# Fitting a minibinder to a helical face of a sugar transporter subunit

The surface this binder covers is built from helices, with greasy side chains running between charged ones. It belongs to subunit IIA of a PTS lactose/cellobiose transporter, and the minibinder meets it mainly through its second and fourth helices.

Target sequence: MAINFEEISFGIVAMSGEARGLMMEAVQKSKMKLFDEANDLIRQSEDKLIEAEKKHMDAVVEEAQGIKHEFSILFVHAEDQLLTTQTLLLVAREFIELYKRIE

Starting binder: SNLSPEELARALRSALEEIKKEGFTKSTAERFHDTVQEIKRAIRDDPSLRPFFRPLAQEAADELTEEYPSAKRFLLILLFPIILADQ

Backbone model:
Amino acid sequence: MAINFEEISFGIVAMSGEARGLMMEAVQKSKMKLFDEANDLIRQSEDKLIEAEKKHMDAVVEEAQGIKHEFSILFVHAEDQLLTTQTLLLVAREFIELYKRIE
Amino acid sequence: SNLSPEELARALRSALEEIKKEGFTKSTAERFHDTVQEIKRAIRDDPSLRPFFRPLAQEAADELTEEYPSAKRFLLILLFPIILADQ
């Protein structure tokens, strides 16, 4: 049975949102100079993104093997959520480094 | 894992060759994905490694996208921190 792209898409969106929440919390901890906690939150955020990427991979593998799926704007949205969340991770890491360097 | 940058580069090339020989399957895709995550961790720990890995990641993305156009967005998202983050 073919993968349910709607289900995968909702899962990816949910995990991306969780990752973004963890990233923002990590930045807040860095503002408070709680860098060990900030680093742990970033690790948790990375784990959520890896999980979301693996769900995305499953869908891509299916299409690469010739299984055709109708166009899904929700799936495109989920892919955009992954990319924008990856971008936010890079920015969050820069803020953490910035807070380490300022008094 | 504590692989050297050269060992990680060979692992990435090996994972790419597996996809080219066996196709883009759950097994070959997962190995490629896991190798890329190890490279990302190495770059996180030592950012000076990004210029070493960027051309390798770009080459892998280009070759796989040519053969598997449906994988383009997956590769872009996965490899973004290696290829595009050094702005």

Nothing here is measured: all structures and binding effects are computed. Substitutions are always in the binder. Each variant is made from and compared with the reference, the best design so far, and carries forward only if it beats it.

## Around the target's Glu53

Problem: Leucine 78, which grazes target Glu53, changes to phenylalanine. Does the variant show enhanced predicted affinity over the reference?

Solution: No, diminished. The ring packs against Glu53, and binder His33 gains a hydrogen bond there, but binder Asp34 loses its salt bridge to target Lys54, possibly outweighing both.

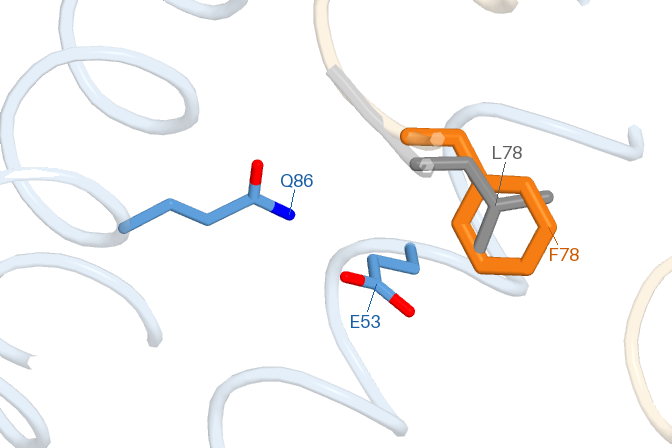
Leucine 78 to phenylalanine beside Glu53 and Gln86, with old side chain gray, new orange and target residues blue. The close-ups each come from a single predicted structure, whose polar contacts are dashed; the text counts only contacts that most of the models share.

Problem: Leucine 78 to phenylalanine now accompanies histidine 33 to phenylalanine, replacing a contact with target Lys54 and Met57. Is it true that predicted binding is unaffected?

Solution: No, it rises, and this becomes the reference. Phe33 spans target Ile50, Glu53, Lys54 and Met57, probably burying their hydrocarbon better than polar histidine. Since Phe78 alone loses, Phe33 makes the difference, though it may need its partner.

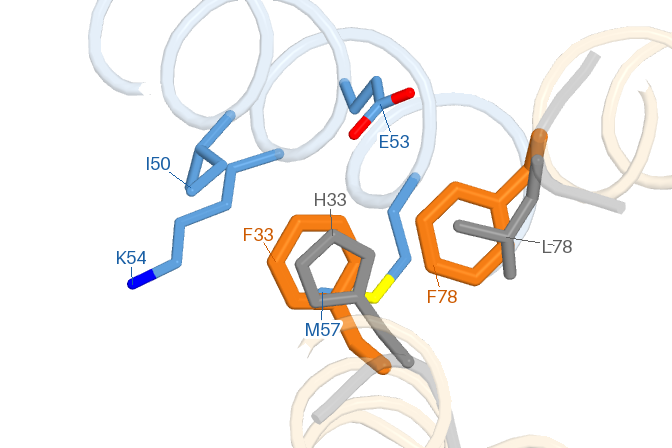
Histidine 33 and leucine 78 to phenylalanine, with target Ile50, Glu53, Lys54 and Met57.

## The patch from Met57 to Ala64 and its neighbors

Problem: Phenylalanine 74 rests on target His56, Met57 and Val60. Claim: phenylalanine 74 to leucine gives a better predicted binder. Agree or disagree?

Solution: Disagree; it is far worse. Leucine reaches target Ala59, Glu63 and Phe75 but leaves Met57, suggesting that where a side chain packs matters more than how widely.

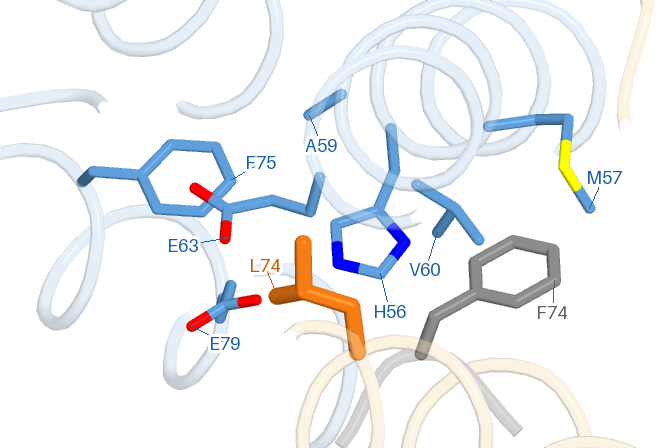
Phenylalanine 74 to leucine, with target His56, Met57, Val60 and Glu63.

Problem: Glutamate 30 and alanine 71 brush target Met57 and Val60, respectively. Do glutamate 30 to tyrosine and alanine 71 to tryptophan enhance modelled affinity?

Solution: No, it is diminished. Both rings find packing, and Tyr30 hydrogen-bonds to target Asp58, but binder Lys26 loses its salt bridge there. The added bulk may displace useful contacts.

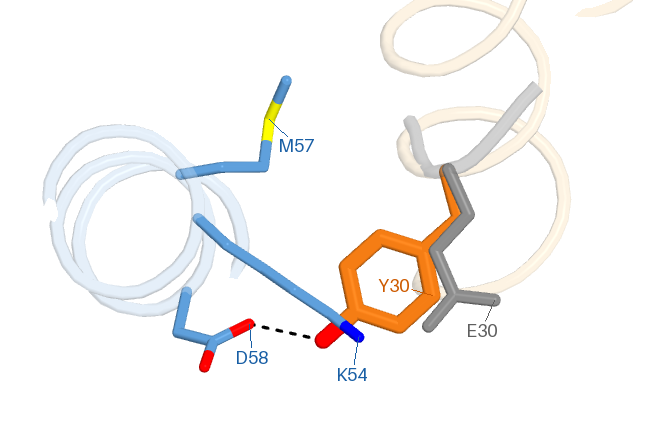
Glutamate 30 to tyrosine, with target Lys54, Met57 and Asp58.

Problem: Phenylalanine 24 touches target Val60 and Ala64, while phenylalanine 33 covers the patch from Ile50 to Met57. Would phenylalanine 24 to tyrosine with phenylalanine 33 to lysine leave predicted binding unaffected?

Solution: No, it drops sharply, and the binder cannot be placed reliably. Lysine near target Lys54 could be repelled, but either substitution may be responsible.

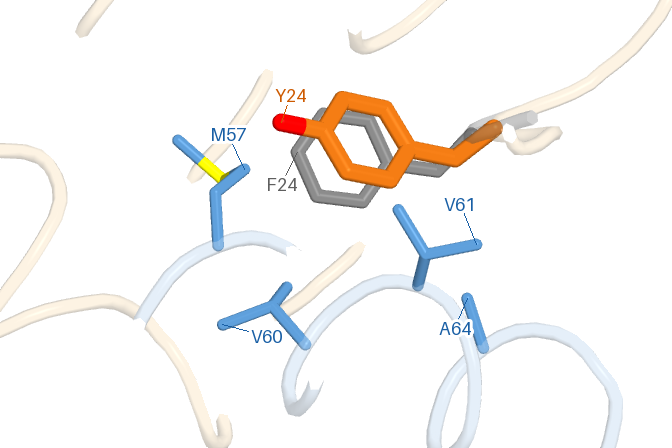
Phenylalanine 24 to tyrosine, with target Val60, Val61 and Ala64.

Problem: Alanine 29 sits against target Met57, and serine 70 skims Glu63 and Ala64. Claim: alanine 29 to isoleucine with serine 70 to glutamine improves predicted binding. Agree?

Solution: Disagree; it is much worse. Ile29 adds target Val61 and Gln70 packs on Ala64, but binder Tyr68 and Phe78 lose contacts. Larger side chains may prop the interface apart.

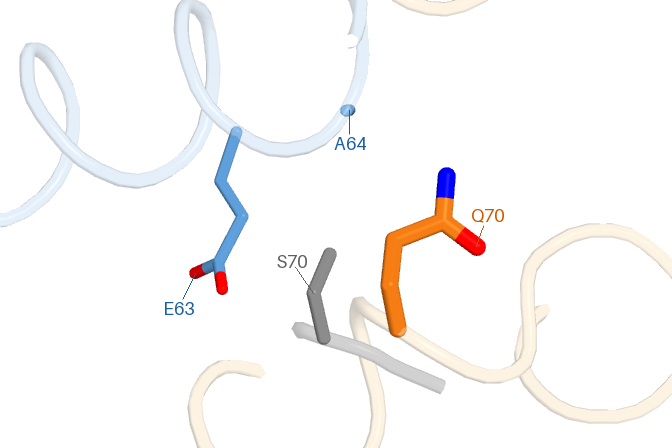
Serine 70 to glutamine, with target Glu63 and Ala64.

## Polar contacts and the rim

Problem: Lysine 40 forms a salt bridge with target Glu53, and proline 81 leans on Gln86. Do lysine 40 to alanine and proline 81 to tyrosine enhance predicted affinity?

Solution: No, it is greatly diminished, with no trustworthy binding arrangement. Either the deleted charge or the bulky ring could be the cause.

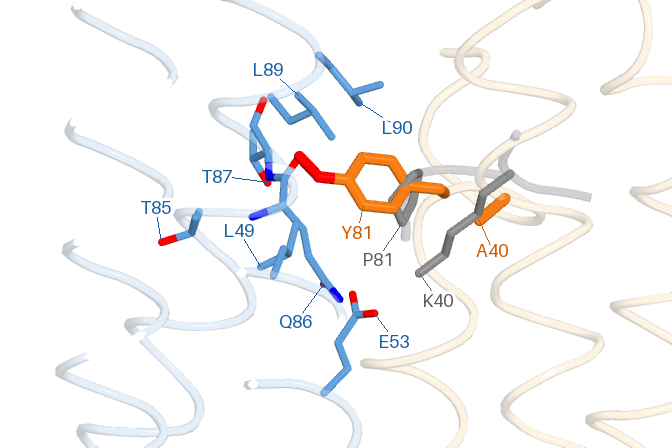
Lysine 40 to alanine and proline 81 to tyrosine, with target Glu53, Gln86 and Leu90.

Problem: Phenylalanines 33 and 78 both touch target Glu53, and the former also covers Ile50, Lys54 and Met57. Is modelled binding unaffected by phenylalanine 33 to tyrosine with phenylalanine 78 to histidine?

Solution: No, it drops. His78 still meets Glu53 and Tyr33 hydrogen-bonds to it, but Tyr33 leaves Ile50, and binder Gln37 loses its hold on both. Polar rings seem less suitable here.

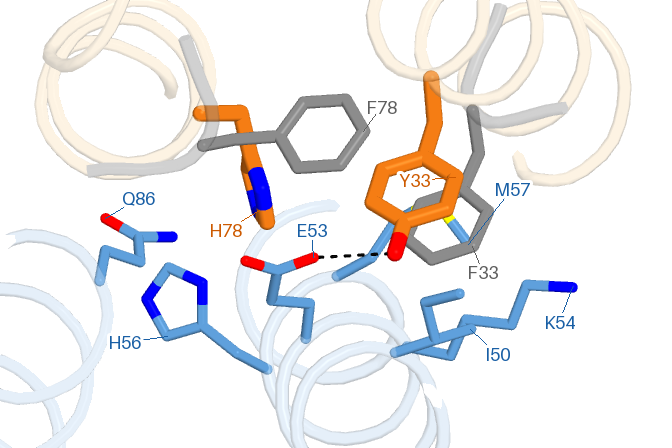
Phenylalanine 33 to tyrosine and phenylalanine 78 to histidine, with target Ile50, Glu53 and Met57.

Problem: Serine 27, on helix 2, has no lasting target contact. Claim: serine 27 to glutamate makes a better predicted binder. Agree or disagree?

Solution: Agree, and it becomes the reference. Glu27 makes no steady contact either, but binder Arg73 gains a salt bridge to target Asp80. The effect looks indirect, perhaps through a steadier helix.

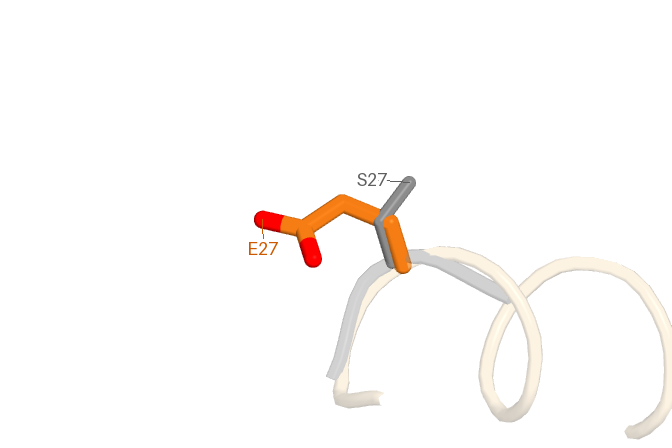
Serine 27 to glutamate, with no target residue close enough to draw.

Problem: Alanine 29 contacts target Met57, and arginine 73 pairs with Glu79 and Asp80. Do alanine 29 to phenylalanine and arginine 73 to leucine enhance computed affinity?

Solution: No, it falls steeply. Phe29 finds no new partner, and Leu73 touches Glu79 but cannot form salt bridges. Lost charge pairing and crowding are both plausible causes.

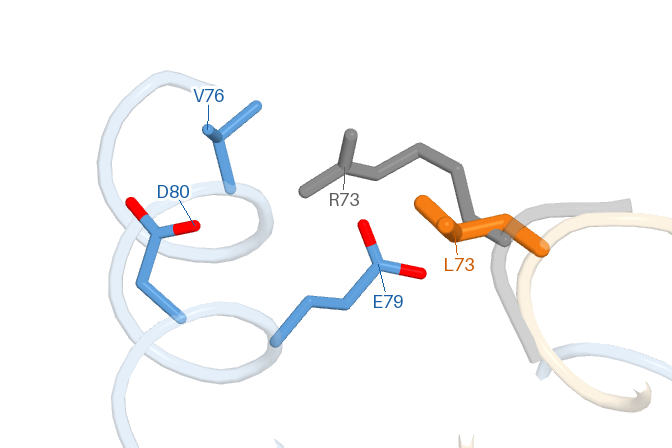
Arginine 73 to leucine, with target Val76, Glu79 and Asp80.

Problem: Lysine 26 pairs with target Asp58, and phenylalanine 33 lies across Ile50, Glu53, Lys54 and Met57. Would lysine 26 to serine with phenylalanine 33 to arginine leave predicted binding unchanged?

Solution: No, it drops heavily. Ser26 loses the salt bridge, and Arg33 keeps only Lys54, a like charge. Both probably hurt.

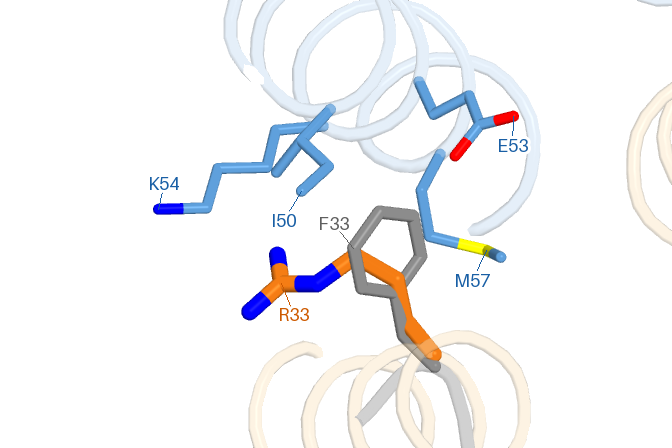
Phenylalanine 33 to arginine, with target Ile50, Glu53, Lys54 and Met57.

## The binder's loops and helix 4

Problem: Phenylalanine 24, in a loop, rests against target Ala64. Claim: phenylalanine 24 to aspartate improves predicted binding. Agree?

Solution: Disagree; it is far worse. Aspartate still touches Ala64, so contacts alone do not explain this. A charge beside this nonpolar patch may be costly.

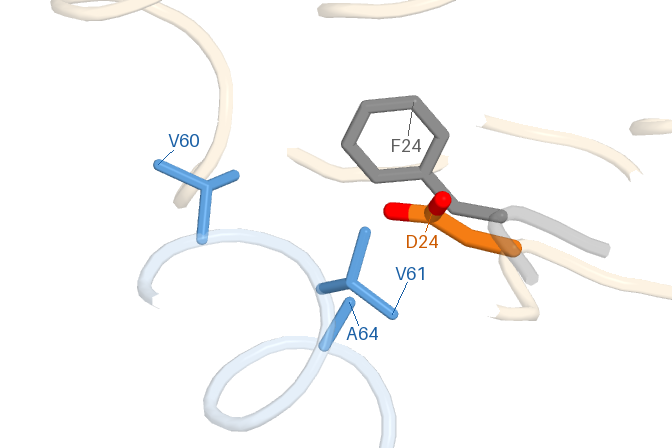
Phenylalanine 24 to aspartate, with target Val60, Val61 and Ala64.

Problem: Phenylalanine 74 covers target His56, Met57 and Val60, and phenylalanine 78 meets Glu53. Do phenylalanine 74 to lysine and phenylalanine 78 to leucine enhance predicted affinity?

Solution: No, it is much diminished. Lys74 gains a salt bridge to target Glu63 but leaves Met57, while Leu78 moves from Glu53 to Met57. The new charge pair apparently cannot compensate for the missing rings.

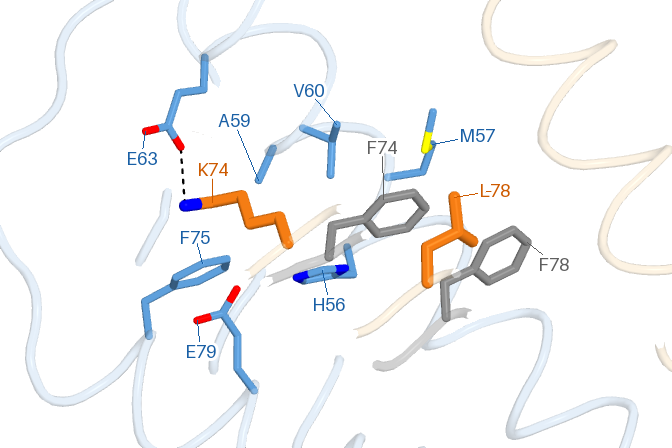
Phenylalanine 74 to lysine and phenylalanine 78 to leucine, with target His56, Met57 and Glu63.

Problem: Tyrosine 68 touches target Ala64, beside the patch under phenylalanine 74. Is modelled binding unaffected by tyrosine 68 to histidine with phenylalanine 74 to glutamine?

Solution: No, it plunges. His68 hydrogen-bonds to Ala64's backbone and Gln74 to target Glu79, but position 74 loses Met57 and binder Lys26 loses its salt bridge. Hydrogen bonds seem a poor exchange.

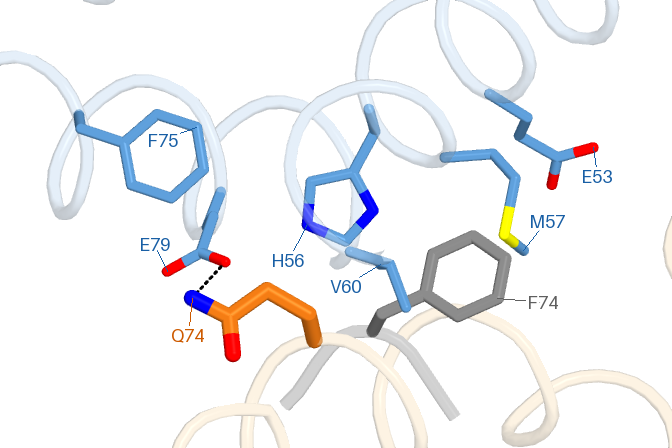
Phenylalanine 74 to glutamine, with target His56, Met57, Val60 and Glu79.

Problem: Arginine 73 bridges target Glu79 and Asp80, and phenylalanine 74 holds His56, Met57 and Val60. Claim: arginine 73 to histidine with phenylalanine 74 to leucine is predicted to bind better. Agree?

Solution: Disagree; it is far worse. His73 scarcely reaches Glu79, and Leu74 again leaves Met57. Leucine alone is already very costly, so histidine's share is unclear.

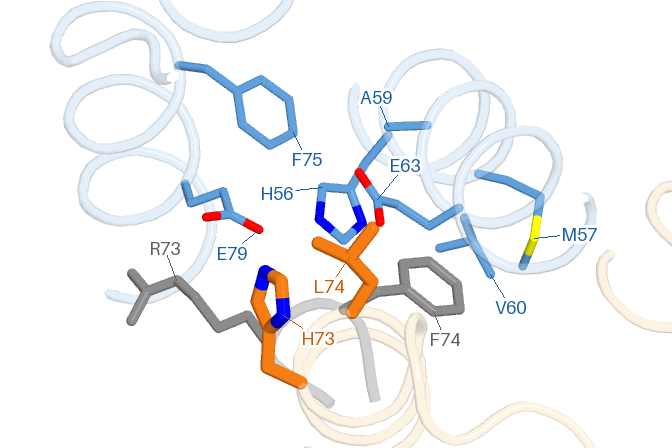
Arginine 73 to histidine and phenylalanine 74 to leucine, with target Met57, Val60 and Glu79.

## Helix 3 and the central face

Problem: Leucine 64 and glutamate 67, on binder helix 3, make no steady target contact. Do leucine 64 to isoleucine and glutamate 67 to lysine enhance predicted affinity?

Solution: Yes, and this becomes the reference. Neither new residue engages the target, so contacts offer no explanation. Internal packing or overall charge might contribute.

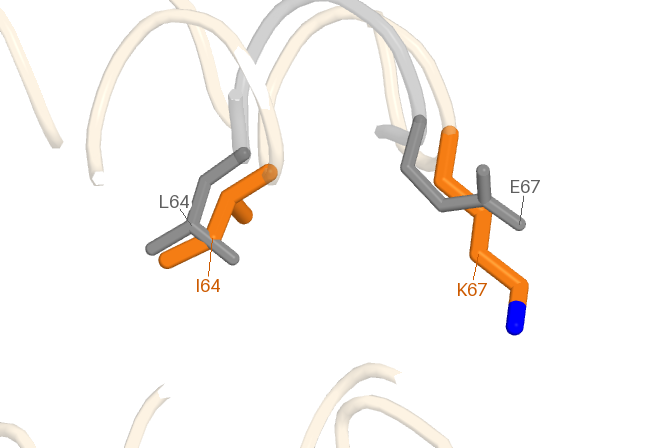
Leucine 64 to isoleucine and glutamate 67 to lysine, with no target residue near enough to draw.

Problem: Aspartate 34 now has no stable target partner, while phenylalanine 78 rests on target Glu53. Would aspartate 34 to tryptophan with phenylalanine 78 to lysine leave computed binding unaffected?

Solution: No, it drops sharply. Trp34 reaches target Ile50 and Lys78 pairs with Glu53, but binder Gln37 loses its hydrogen bond there and Pro81 leaves target Gln86. The pair may disturb an established network.

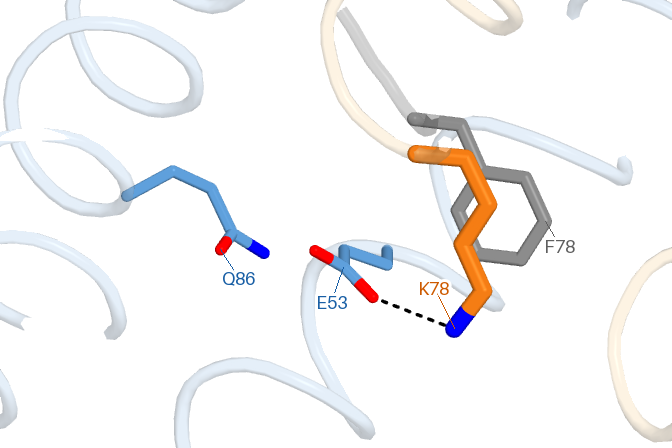
Phenylalanine 78 to lysine, with target Glu53 and Gln86.

Problem: Alanine 29 and phenylalanine 74 share target Met57. Claim: alanine 29 to valine with phenylalanine 74 to tyrosine improves predicted binding. Agree or disagree?

Solution: Disagree; it is much worse. Val29 adds target Val61, while Tyr74 trades Met57 for Ala59, Glu63 and Phe75. Even a hydroxyl may spoil the fit, though valine could share the blame.

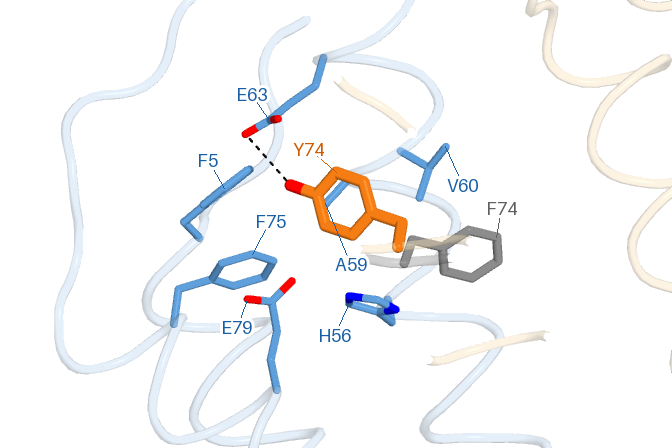
Phenylalanine 74 to tyrosine, with target His56, Val60, Glu63 and Phe75.

## What this surface asks for

The best design keeps histidine 33 and leucine 78 to phenylalanine, serine 27 to glutamate, leucine 64 to isoleucine and glutamate 67 to lysine. It is predicted to bind far better than the start, with a confidently modelled interface.

Final binder: SNLSPEELARALRSALEEIKKEGFTKETAERFFDTVQEIKRAIRDDPSLRPFFRPLAQEAADEITEKYPSAKRFLLIFLFPIILADQ

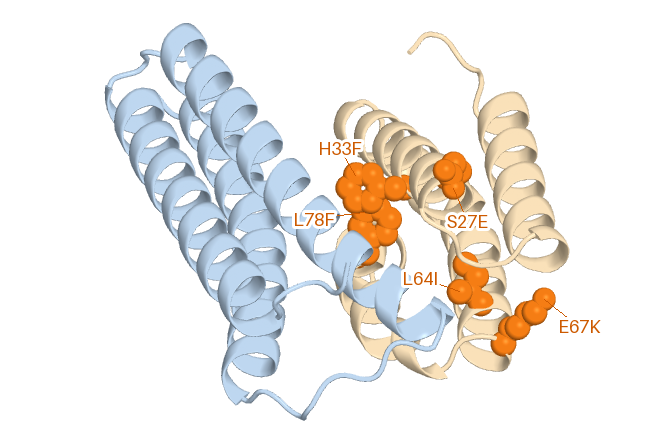
The final complex, target pale blue and binder pale orange, with side chains changed from the start as orange spheres.

The predictions favor phenylalanine at binder positions 24, 33 and 74, covering the target's nonpolar stretch from Ile50 through Met57 to Ala64. Phe78 works alongside Phe33, though not on its own. Binder Ile77 and Phe80 extend the packing to target Leu83, but are never varied.

Around this core, the favored design pairs binder Lys26 with target Asp58, Lys40 with Glu53, Arg44 with Glu46, and Arg73 with Glu79 and Asp80. Positions outside the contact surface also merit exploring.

The predictions argue against swapping the central rings for charged or polar side chains, or giving up established salt bridges for extra packing. They also favor keeping position 29 small, although its larger replacements always arrive with another substitution.